The target was the tRNA (N6-threonylcarbamoyladenosine(37)-N6)-methyltransferase TrmO.

Target sequence: MPEIIFKPIGRIKAHYSEAEVRAEGKELEGELEIYPEFEPALEGLDGYSHLFVLAYFDRLRPDQIGPLQVKPRRLVRRGFKPEELPLLGVFALDSPTRPNPIGLTLVRFLGRQGRFLKVSGLDFFDGTPILDIKGYRPGYRADEFSVPDWHKKFQDARGHI

Starting minibinder sequence: MKPEVNIEQEKEGDESVFVFSAVSPVKSSKELKKRVDQDSKVASKFWDKYGGEAEILYKPNKGQLYLLLWVAVSKGVTIEDVQKLVDEVNAE

Folding the sequences together gives this model.
Amino acid sequence: MPEIIFKPIGRIKAHYSEAEVRAEGKELEGELEIYPEFEPALEGLDGYSHLFVLAYFDRLRPDQIGPLQVKPRRLVRRGFKPEELPLLGVFALDSPTRPNPIGLTLVRFLGRQGRFLKVSGLDFFDGTPILDIKGYRPGYRADEFSVPDWHKKFQDARGHI
Amino acid sequence: MKPEVNIEQEKEGDESVFVFSAVSPVKSSKELKKRVDQDSKVASKFWDKYGGEAEILYKPNKGQLYLLLWVAVSKGVTIEDVQKLVDEVNAE
């Protein structure tokens, strides 16, 4: 298989603690710091209300990289016993423990000062490398959608696993 | 047949991370499910006793065999404490 190499375009500047990330349920504010060499790529970004952020989970243990199936630890954190949980494929989940530990988060875009993008709805630790960003546009909207029964059983009030 | 279990303790800030790993032949999907059930029992006993969180991970590896990893996180737990829980489940 050919090797694929990504270059970080920036990093997460968290205005919150790691404990606040783990607590969930808050709209956490921070900034996307875009490195100077990538600043020209921001042309035309102002006016989007939301951005997709692709980031790399760089703090995983090496043995947490590569799993294909998992019982989601986020559900254990919410009080489900491991015995109660299904064993699920990582592509059905947002688990960071996966072949390529890429996170995808939709954030609110609050404004820009140069190469710094003010956002809310972050769920990444401070310093997390950013791989890419994209403006959310109407073409992404799914008017009708469904989720598997297991998702309905375990999702929180916000529809998250 | 009981799988070999490797238990490692590492610190990450104020938390201890335990990594349980076993590499053994898995002949069928049925056998894999039995292994998952055993690991889930250990993780549940750990969670009941120490709280924290647990993650049960399965990787494809070595042809048709899977490397099974189990990870748990809690404060103030020793390797001996965890080994005791593993031994209890294996004795069932």

All structures and binding changes described here were computed predictions, not laboratory measurements.

## Step 1: Glu53 to Tyr

Glu53, on the binder's third strand, formed a salt bridge with target Arg77. For binding, its mutation to Tyr was predicted to be inconsequential. The tyrosine lay against Arg77, so packing may have made up for the lost charge pair. The starting sequence remained the working design.

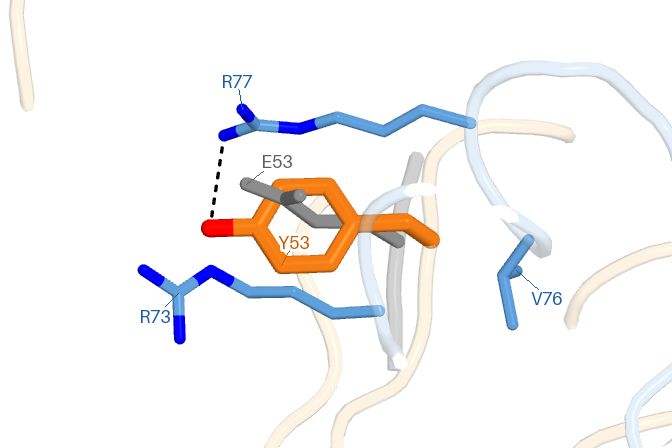
Binder Glu53 to Tyr, with the old side chain in gray, the new one in orange, and target Arg73, Val76 and Arg77 in blue. In every panel, a dashed line is a polar contact in that particular model; a bond that most other predictions lack is treated as absent in the text.

## Step 2: Glu53 to Asp

The same glutamate, the partner of target Arg77, was shortened to Asp. Relative to the working design, this variant was predicted to bind better, and it was carried forward. Asp53 packed against target Arg73 and Arg77 and formed salt bridges with both, while binder Ser44 gained a hydrogen bond to target Glu83. The shorter side chain probably held its negative charge where the arginines could share it.

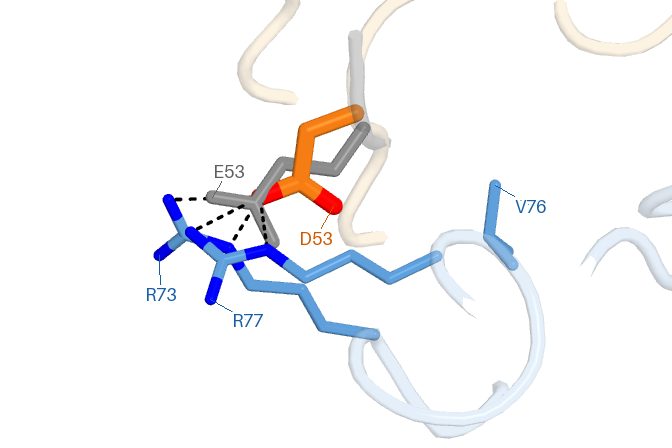
Binder Glu53 to Asp, beside target Arg73, Val76 and Arg77.

## Step 3: Glu4 to Lys

Glu4, in a binder loop, had no lasting contact with the target. The Lys variant behaved in the model as a binder equivalent to the working design, and was not kept. Lys4 also stayed clear of the target, which probably explained why reversing the charge mattered so little.

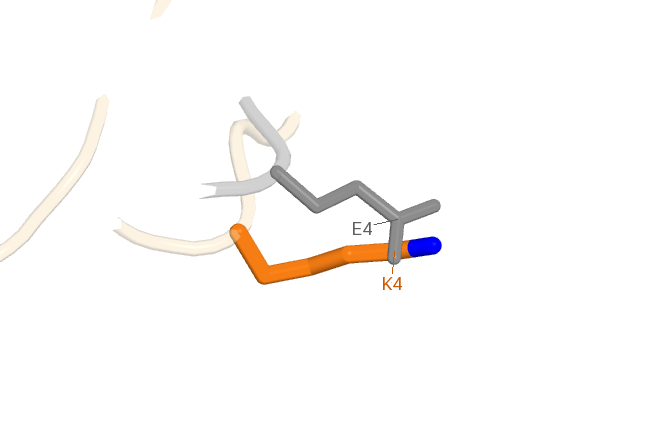
Binder Glu4 to Lys, with no target residue near enough to show.

## Step 4: Val71 to Ile

Val71, on the binder's fourth strand, lay outside the interface. Enlarging it to Ile was inconsequential for predicted binding, and Val stayed. Ile71 did not engage the target either. Binder Glu55 lost its hydrogen bond to target Gln64 and its salt bridge with target Arg73, apparently at little cost.

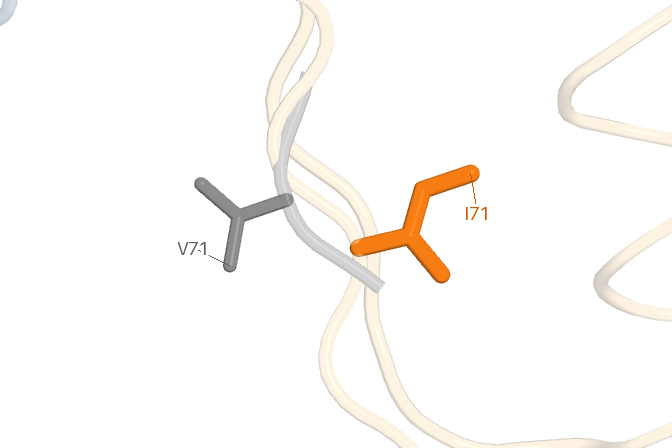
Binder Val71 to Ile, with no target residue in range.

## Step 5: Gln9 to Met

Gln9, on the binder's first strand, had no regular partner on the target. With Met there, the binder was expected to bind about as well as the working design, which was retained. Met9 found no partner either, and binder Glu55 lost the same interactions as in step 4.

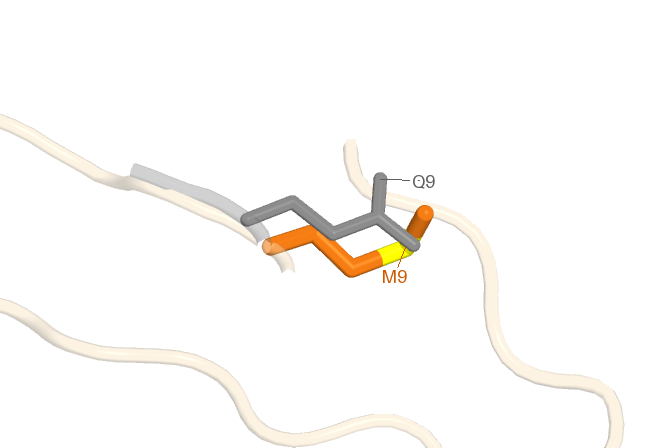
Binder Gln9 to Met, with no target residue close by.

## Step 6: Leu32 to Arg and Tyr58 to Lys

Leu32, on the binder's first helix, grazed target Gln69. Binder Tyr58, on the third strand, paired its backbone with target Leu68 and Gln69 and rested against target Leu87. The variant with Arg32 and Lys58 was modelled as a severely compromised binder and was dropped.

It could not be placed reliably on the target. Trading largely nonpolar side chains for positive charges may have disturbed packing beside the paired strands, but neither mutation was tested alone.

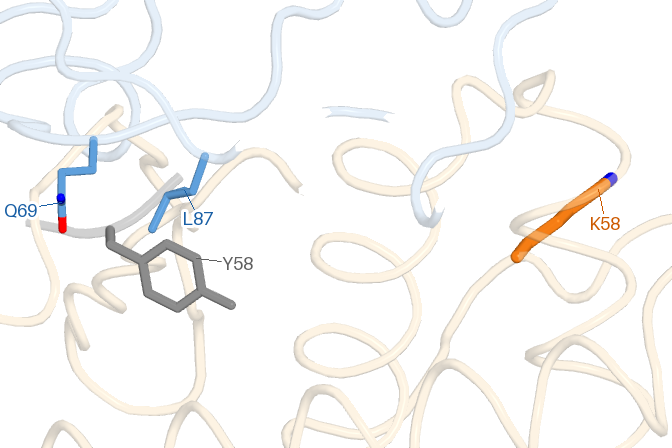
Binder Tyr58 to Lys near target Gln69 and Leu87, with the variant overlaid on the earlier design's pose.

## Step 7: Val36 to Thr

Val36, on the binder's first helix, made a hydrophobic contact with target Leu87. Its mutation to Thr was predicted to harm binding, so Val was kept. No dependable bound arrangement emerged. Threonine has nearly the shape of valine but swaps a methyl for a hydroxyl, suggesting that this spot favored valine's fully nonpolar surface.

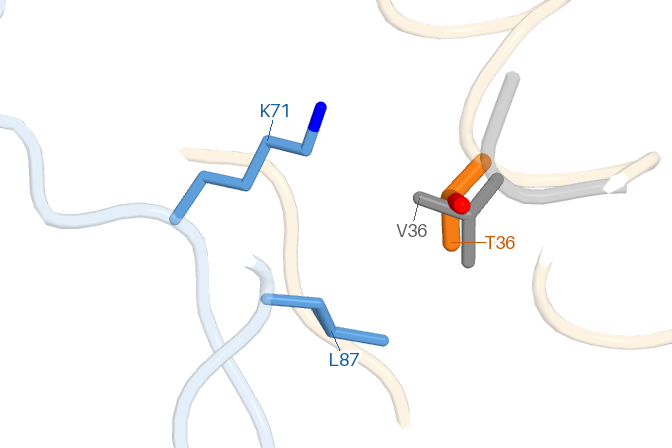
Binder Val36 to Thr, beside target Lys71 and Leu87.

## Step 8: Ser40 to Asn

A turn further along the helix, binder Ser40 hydrogen-bonded to target Lys71 and sat against target Glu83. The Asn variant was predicted to bind far worse than the working design and was discarded. Its position on the target was uncertain. Asparagine can also form hydrogen bonds, so the likely trouble was its greater size or different geometry in a confined space.

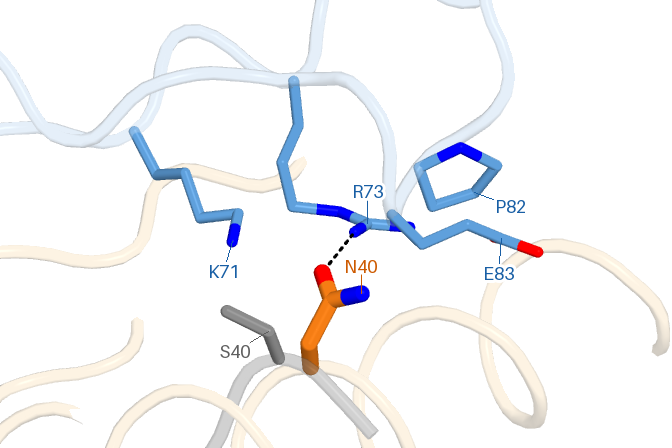
Binder Ser40 to Asn, among target Lys71, Arg73, Pro82 and Glu83.

## Step 9: Gln9 to Met and Ala72 to Pro

Neither Gln9 on the binder's first strand nor Ala72 on its fourth touched the target consistently. The variant with Met9 and Pro72 behaved in the prediction as a greatly improved binder and became the working design.

The new residues also stayed off the target, but contacts shifted elsewhere. Binder Glu8 gained a salt bridge with target Arg61, and binder Glu10 and Glu12 settled against target Arg61 and Arg22, respectively. Some third-strand contacts were lost, including the salt bridge from binder Glu55 to target Arg73 and the packing of binder Tyr58 against target Leu87.

Met9 alone had made no difference, which pointed to Pro72 or to the combination. Proline restricts the backbone and may have changed how the sheet faced the target.

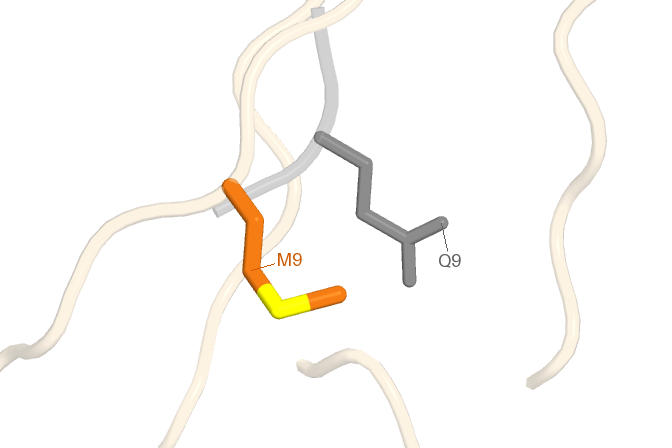
Binder Gln9 to Met, with the old binder overlaid on the new pose and no target residue in range.

## Step 10: Glu10 to Arg

Binder Glu10 lay against target Arg61 and formed a salt bridge with it. Reversing its charge with Arg was computed to be inconsequential for binding, and Glu stayed. Arg10 still touched Arg61 and hydrogen-bonded to the backbone of target Arg59. That bond, along with the nearby binder Glu8, may have covered for the missing salt bridge.

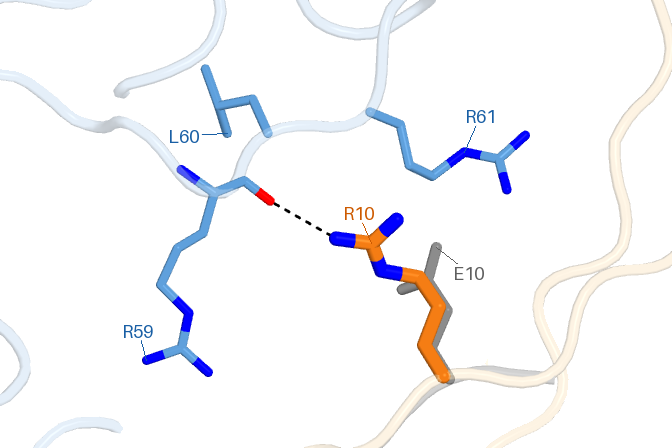
Binder Glu10 to Arg, beside target Arg59, Leu60 and Arg61.

## Step 11: Val36 to Pro

Binder Val36 now only brushed target Lys71 and Leu87. Relative to the working design, the Pro variant was expected to bind worse, and it was not adopted. Pro36 made the same faint contacts, so these did not explain the result. Proline lacks the backbone NH that a helix uses for hydrogen bonding, and it may have unsettled this one.

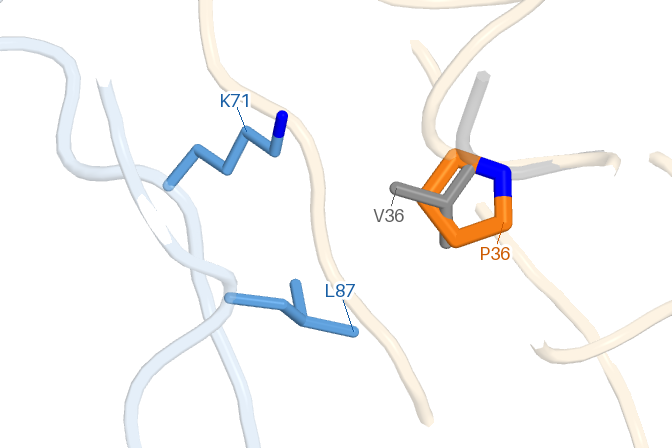
Binder Val36 to Pro, beside target Lys71 and Leu87.

## Step 12: Tyr58 to His

Binder Tyr58 paired through its backbone with target Leu68 and Gln69 and now also leaned on Gln69. The His variant was modelled as equivalent to the working design, which kept Tyr. His58 preserved these contacts and added a hydrogen bond to Gln69. Either ring seemed adequate while the backbone pairing held.

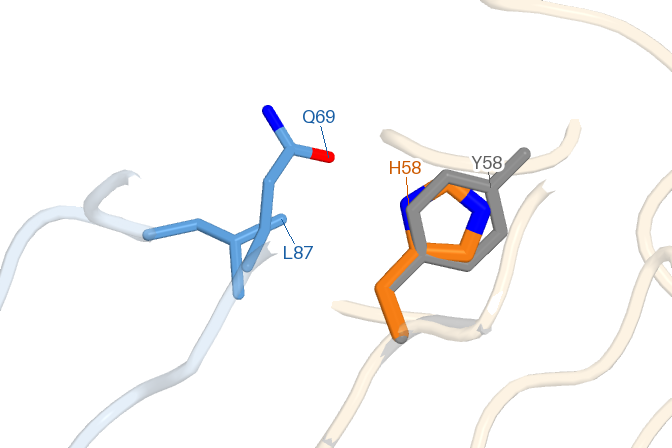
Binder Tyr58 to His, beside target Gln69 and Leu87.

## Step 13: Ala54 to Leu and Leu68 to Ala

Ala54, on the binder's third strand, lightly touched target Lys71, Pro72, Arg73 and Val76. The binder's Leu68, on the fourth strand, rested on target Asp63 and Gln64. Exchanging the two residue types was predicted to be very harmful to binding, and neither mutation was kept.

Leu54 reached target Val76 and Pro82, while Ala68 only skimmed target Arg61. Binder Trp47 shifted from target Lys81 to Val76. Added bulk at 54 may have displaced its neighbors, and lost packing at 68 may also have contributed.

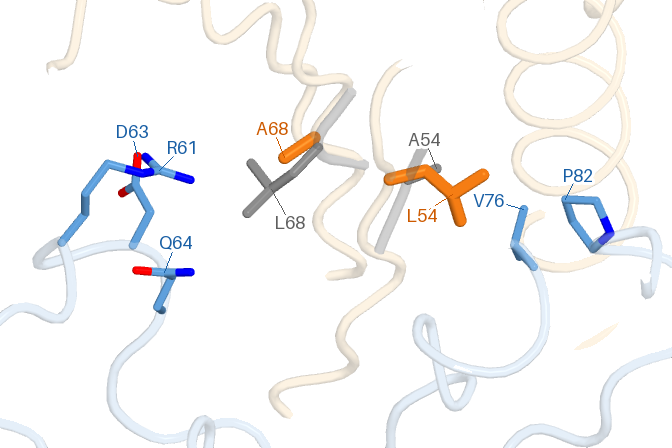
Binder Ala54 to Leu and Leu68 to Ala, with target Arg61, Asp63, Gln64, Val76 and Pro82.

## Step 14: Ala54 to Met and Glu55 to Lys

Next to the lightly engaged Ala54, binder Glu55 hydrogen-bonded to target Gln64, Thr97 and the Arg73 backbone, and lay against target Pro72. With Met54 and Lys55, predicted binding was far worse than for the working design, which stood unchanged.

Met54 met target Val76 and Pro82, and binder Trp47 shifted as before. Lys55 touched Arg73 and Thr97 without the glutamate's hydrogen bonds. Crowding, the missing bonds or both could have been responsible.

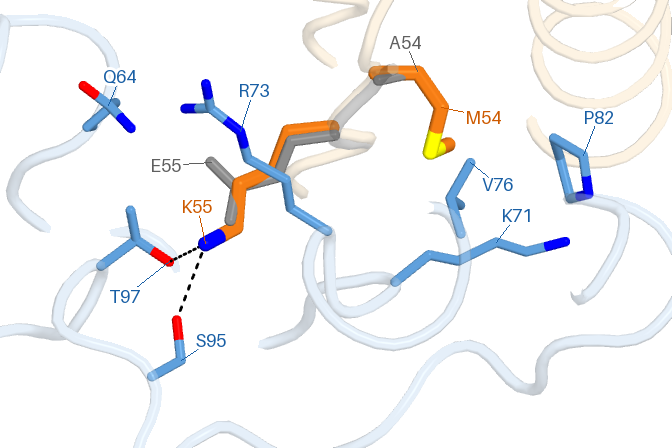
Binder Ala54 to Met and Glu55 to Lys, with target residues including Gln64, Arg73, Val76, Pro82 and Thr97.

## Step 15: Ser44 to Val and Ala54 to Glu

Ser44, on the binder's first helix, hydrogen-bonded to target Glu83, while binder Ala54 sat just within reach of target Val76 and its neighbors. The variant with Val44 and Glu54 behaved in the model as a badly compromised binder and was set aside.

Val44, lacking a hydroxyl, lost the hydrogen bond and lay against target Pro82. Glu54 touched Val76 but formed no salt bridge. Binder Ala43 and Trp47 lost contact with target Pro82 and Lys81, respectively, suggesting that the larger side chains disturbed the fit of the helix.

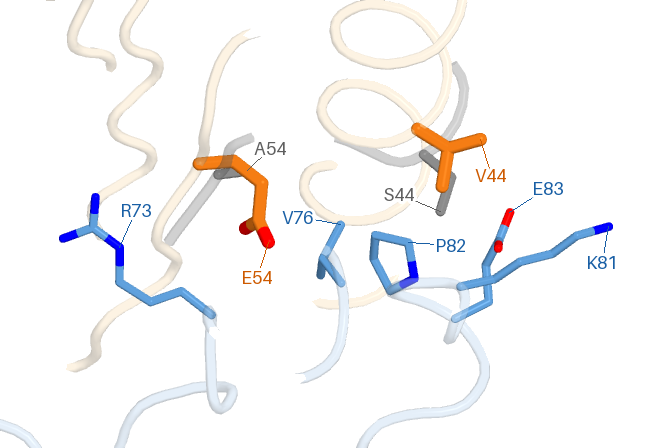
Binder Ser44 to Val and Ala54 to Glu, with target Arg73, Val76, Lys81, Pro82 and Glu83.

## Step 16: Ala54 to Gly and Ile56 to Pro

Binder Ala54 only grazed target Lys71, whereas binder Ile56 packed against it and bonded to it backbone to backbone. Introducing Gly54 and Pro56 was computed to be very harmful to binding, and the pair was dropped.

The model found no convincing placement. Proline cannot donate a backbone hydrogen bond and glycine makes a strand more flexible, so either could have undermined pairing with the target.

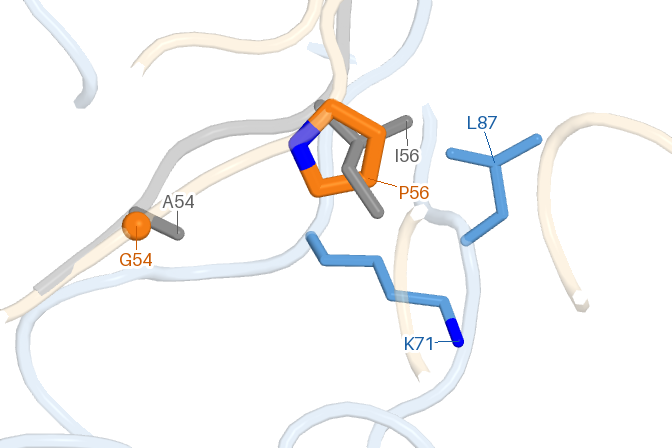
Binder Ala54 to Gly and Ile56 to Pro, with target Lys71 and Leu87.

## Step 17: Glu55 to Arg and Pro60 to Phe

Binder Glu55 hydrogen-bonded to target Gln64, Arg73 and Thr97, and binder Pro60, in the loop after the third strand, rested on target Leu68. The variant with Arg55 and Phe60 was expected to bind far worse than the working design and was not carried forward.

Its binding mode was unresolved. A positive charge near target Arg73 or a bulkier, less constrained loop was a plausible cause, but the effects could not be separated.

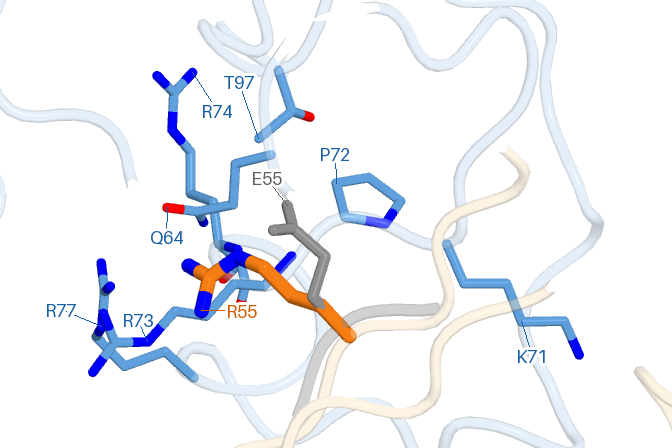
Binder Glu55 to Arg, overlaid on the earlier design's pose, near target residues including Gln64, Arg73 and Thr97.

## Step 18: Ala43 to Val and Glu55 to Arg

Ala43, on the binder's first helix, touched target Pro82, and binder Glu55 held its hydrogen bonds around target Arg73. The variant with Val43 and Arg55 was modelled as a severely compromised binder, leaving the working design in place.

Val43 still met Pro82, but Arg55 lost the hydrogen bonds and brought a like charge close to Arg73. Binder Glu12 also lost its salt bridge with that arginine. Repulsion was consistent with every variant carrying a positive residue at 55, although each included another mutation.

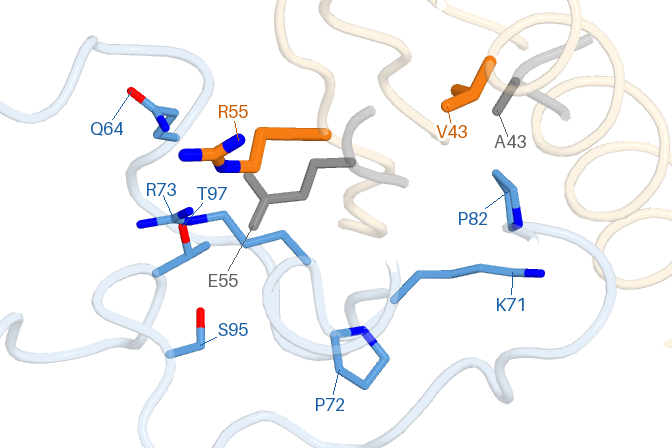
Binder Ala43 to Val and Glu55 to Arg, with target residues including Gln64, Arg73, Pro82 and Thr97.

## The resulting design and its lessons

The best design came from step 9. It carried Gln9 to Met, Glu53 to Asp and Ala72 to Pro, had a confidently modelled interface, and was predicted to bind far better than the start.

Final sequence: MKPEVNIEMEKEGDESVFVFSAVSPVKSSKELKKRVDQDSKVASKFWDKYGGDAEILYKPNKGQLYLLLWVPVSKGVTIEDVQKLVDEVNAE

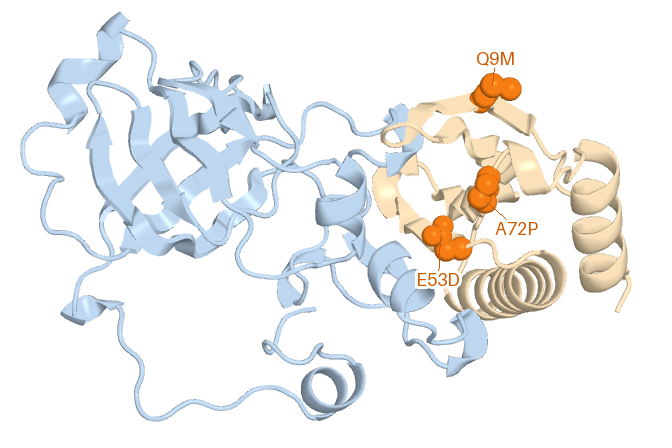
The final complex, with the target in pale blue, the binder in pale orange and the side chains that differ from the start as orange spheres.

The predictions favored a binder strand that paired, through positions 56 and 58, with the backbone of target Leu68, Gln69 and Lys71, with either Tyr or His at 58. They also favored acidic residues facing the target's arginines: a short Asp at binder position 53 for Arg73 and Arg77 and, less certainly, a hydrogen-bonding Glu at 55. Binder Glu8, Glu10 and Glu12 extended this charge pairing to target Arg61 and Arg22, although position 10 tolerated Arg. Away from the interface, binder Pro72 together with Met9 was favored.

Along the binder's first helix, the predictions preferred nonpolar Val to Thr or Pro at 36, and small Ser to Asn at 40. Binder Ala43, Ser44, Trp47 and Asp48 completed the contact with the target stretch from Gly79 to Glu83. On the evidence of paired mutations only, the changes to avoid in the binder were bulk at 54, positive charge at 55 or at 32 and 58 together, proline at 56, and loss of the Ser44 hydrogen bond or the Leu68 packing.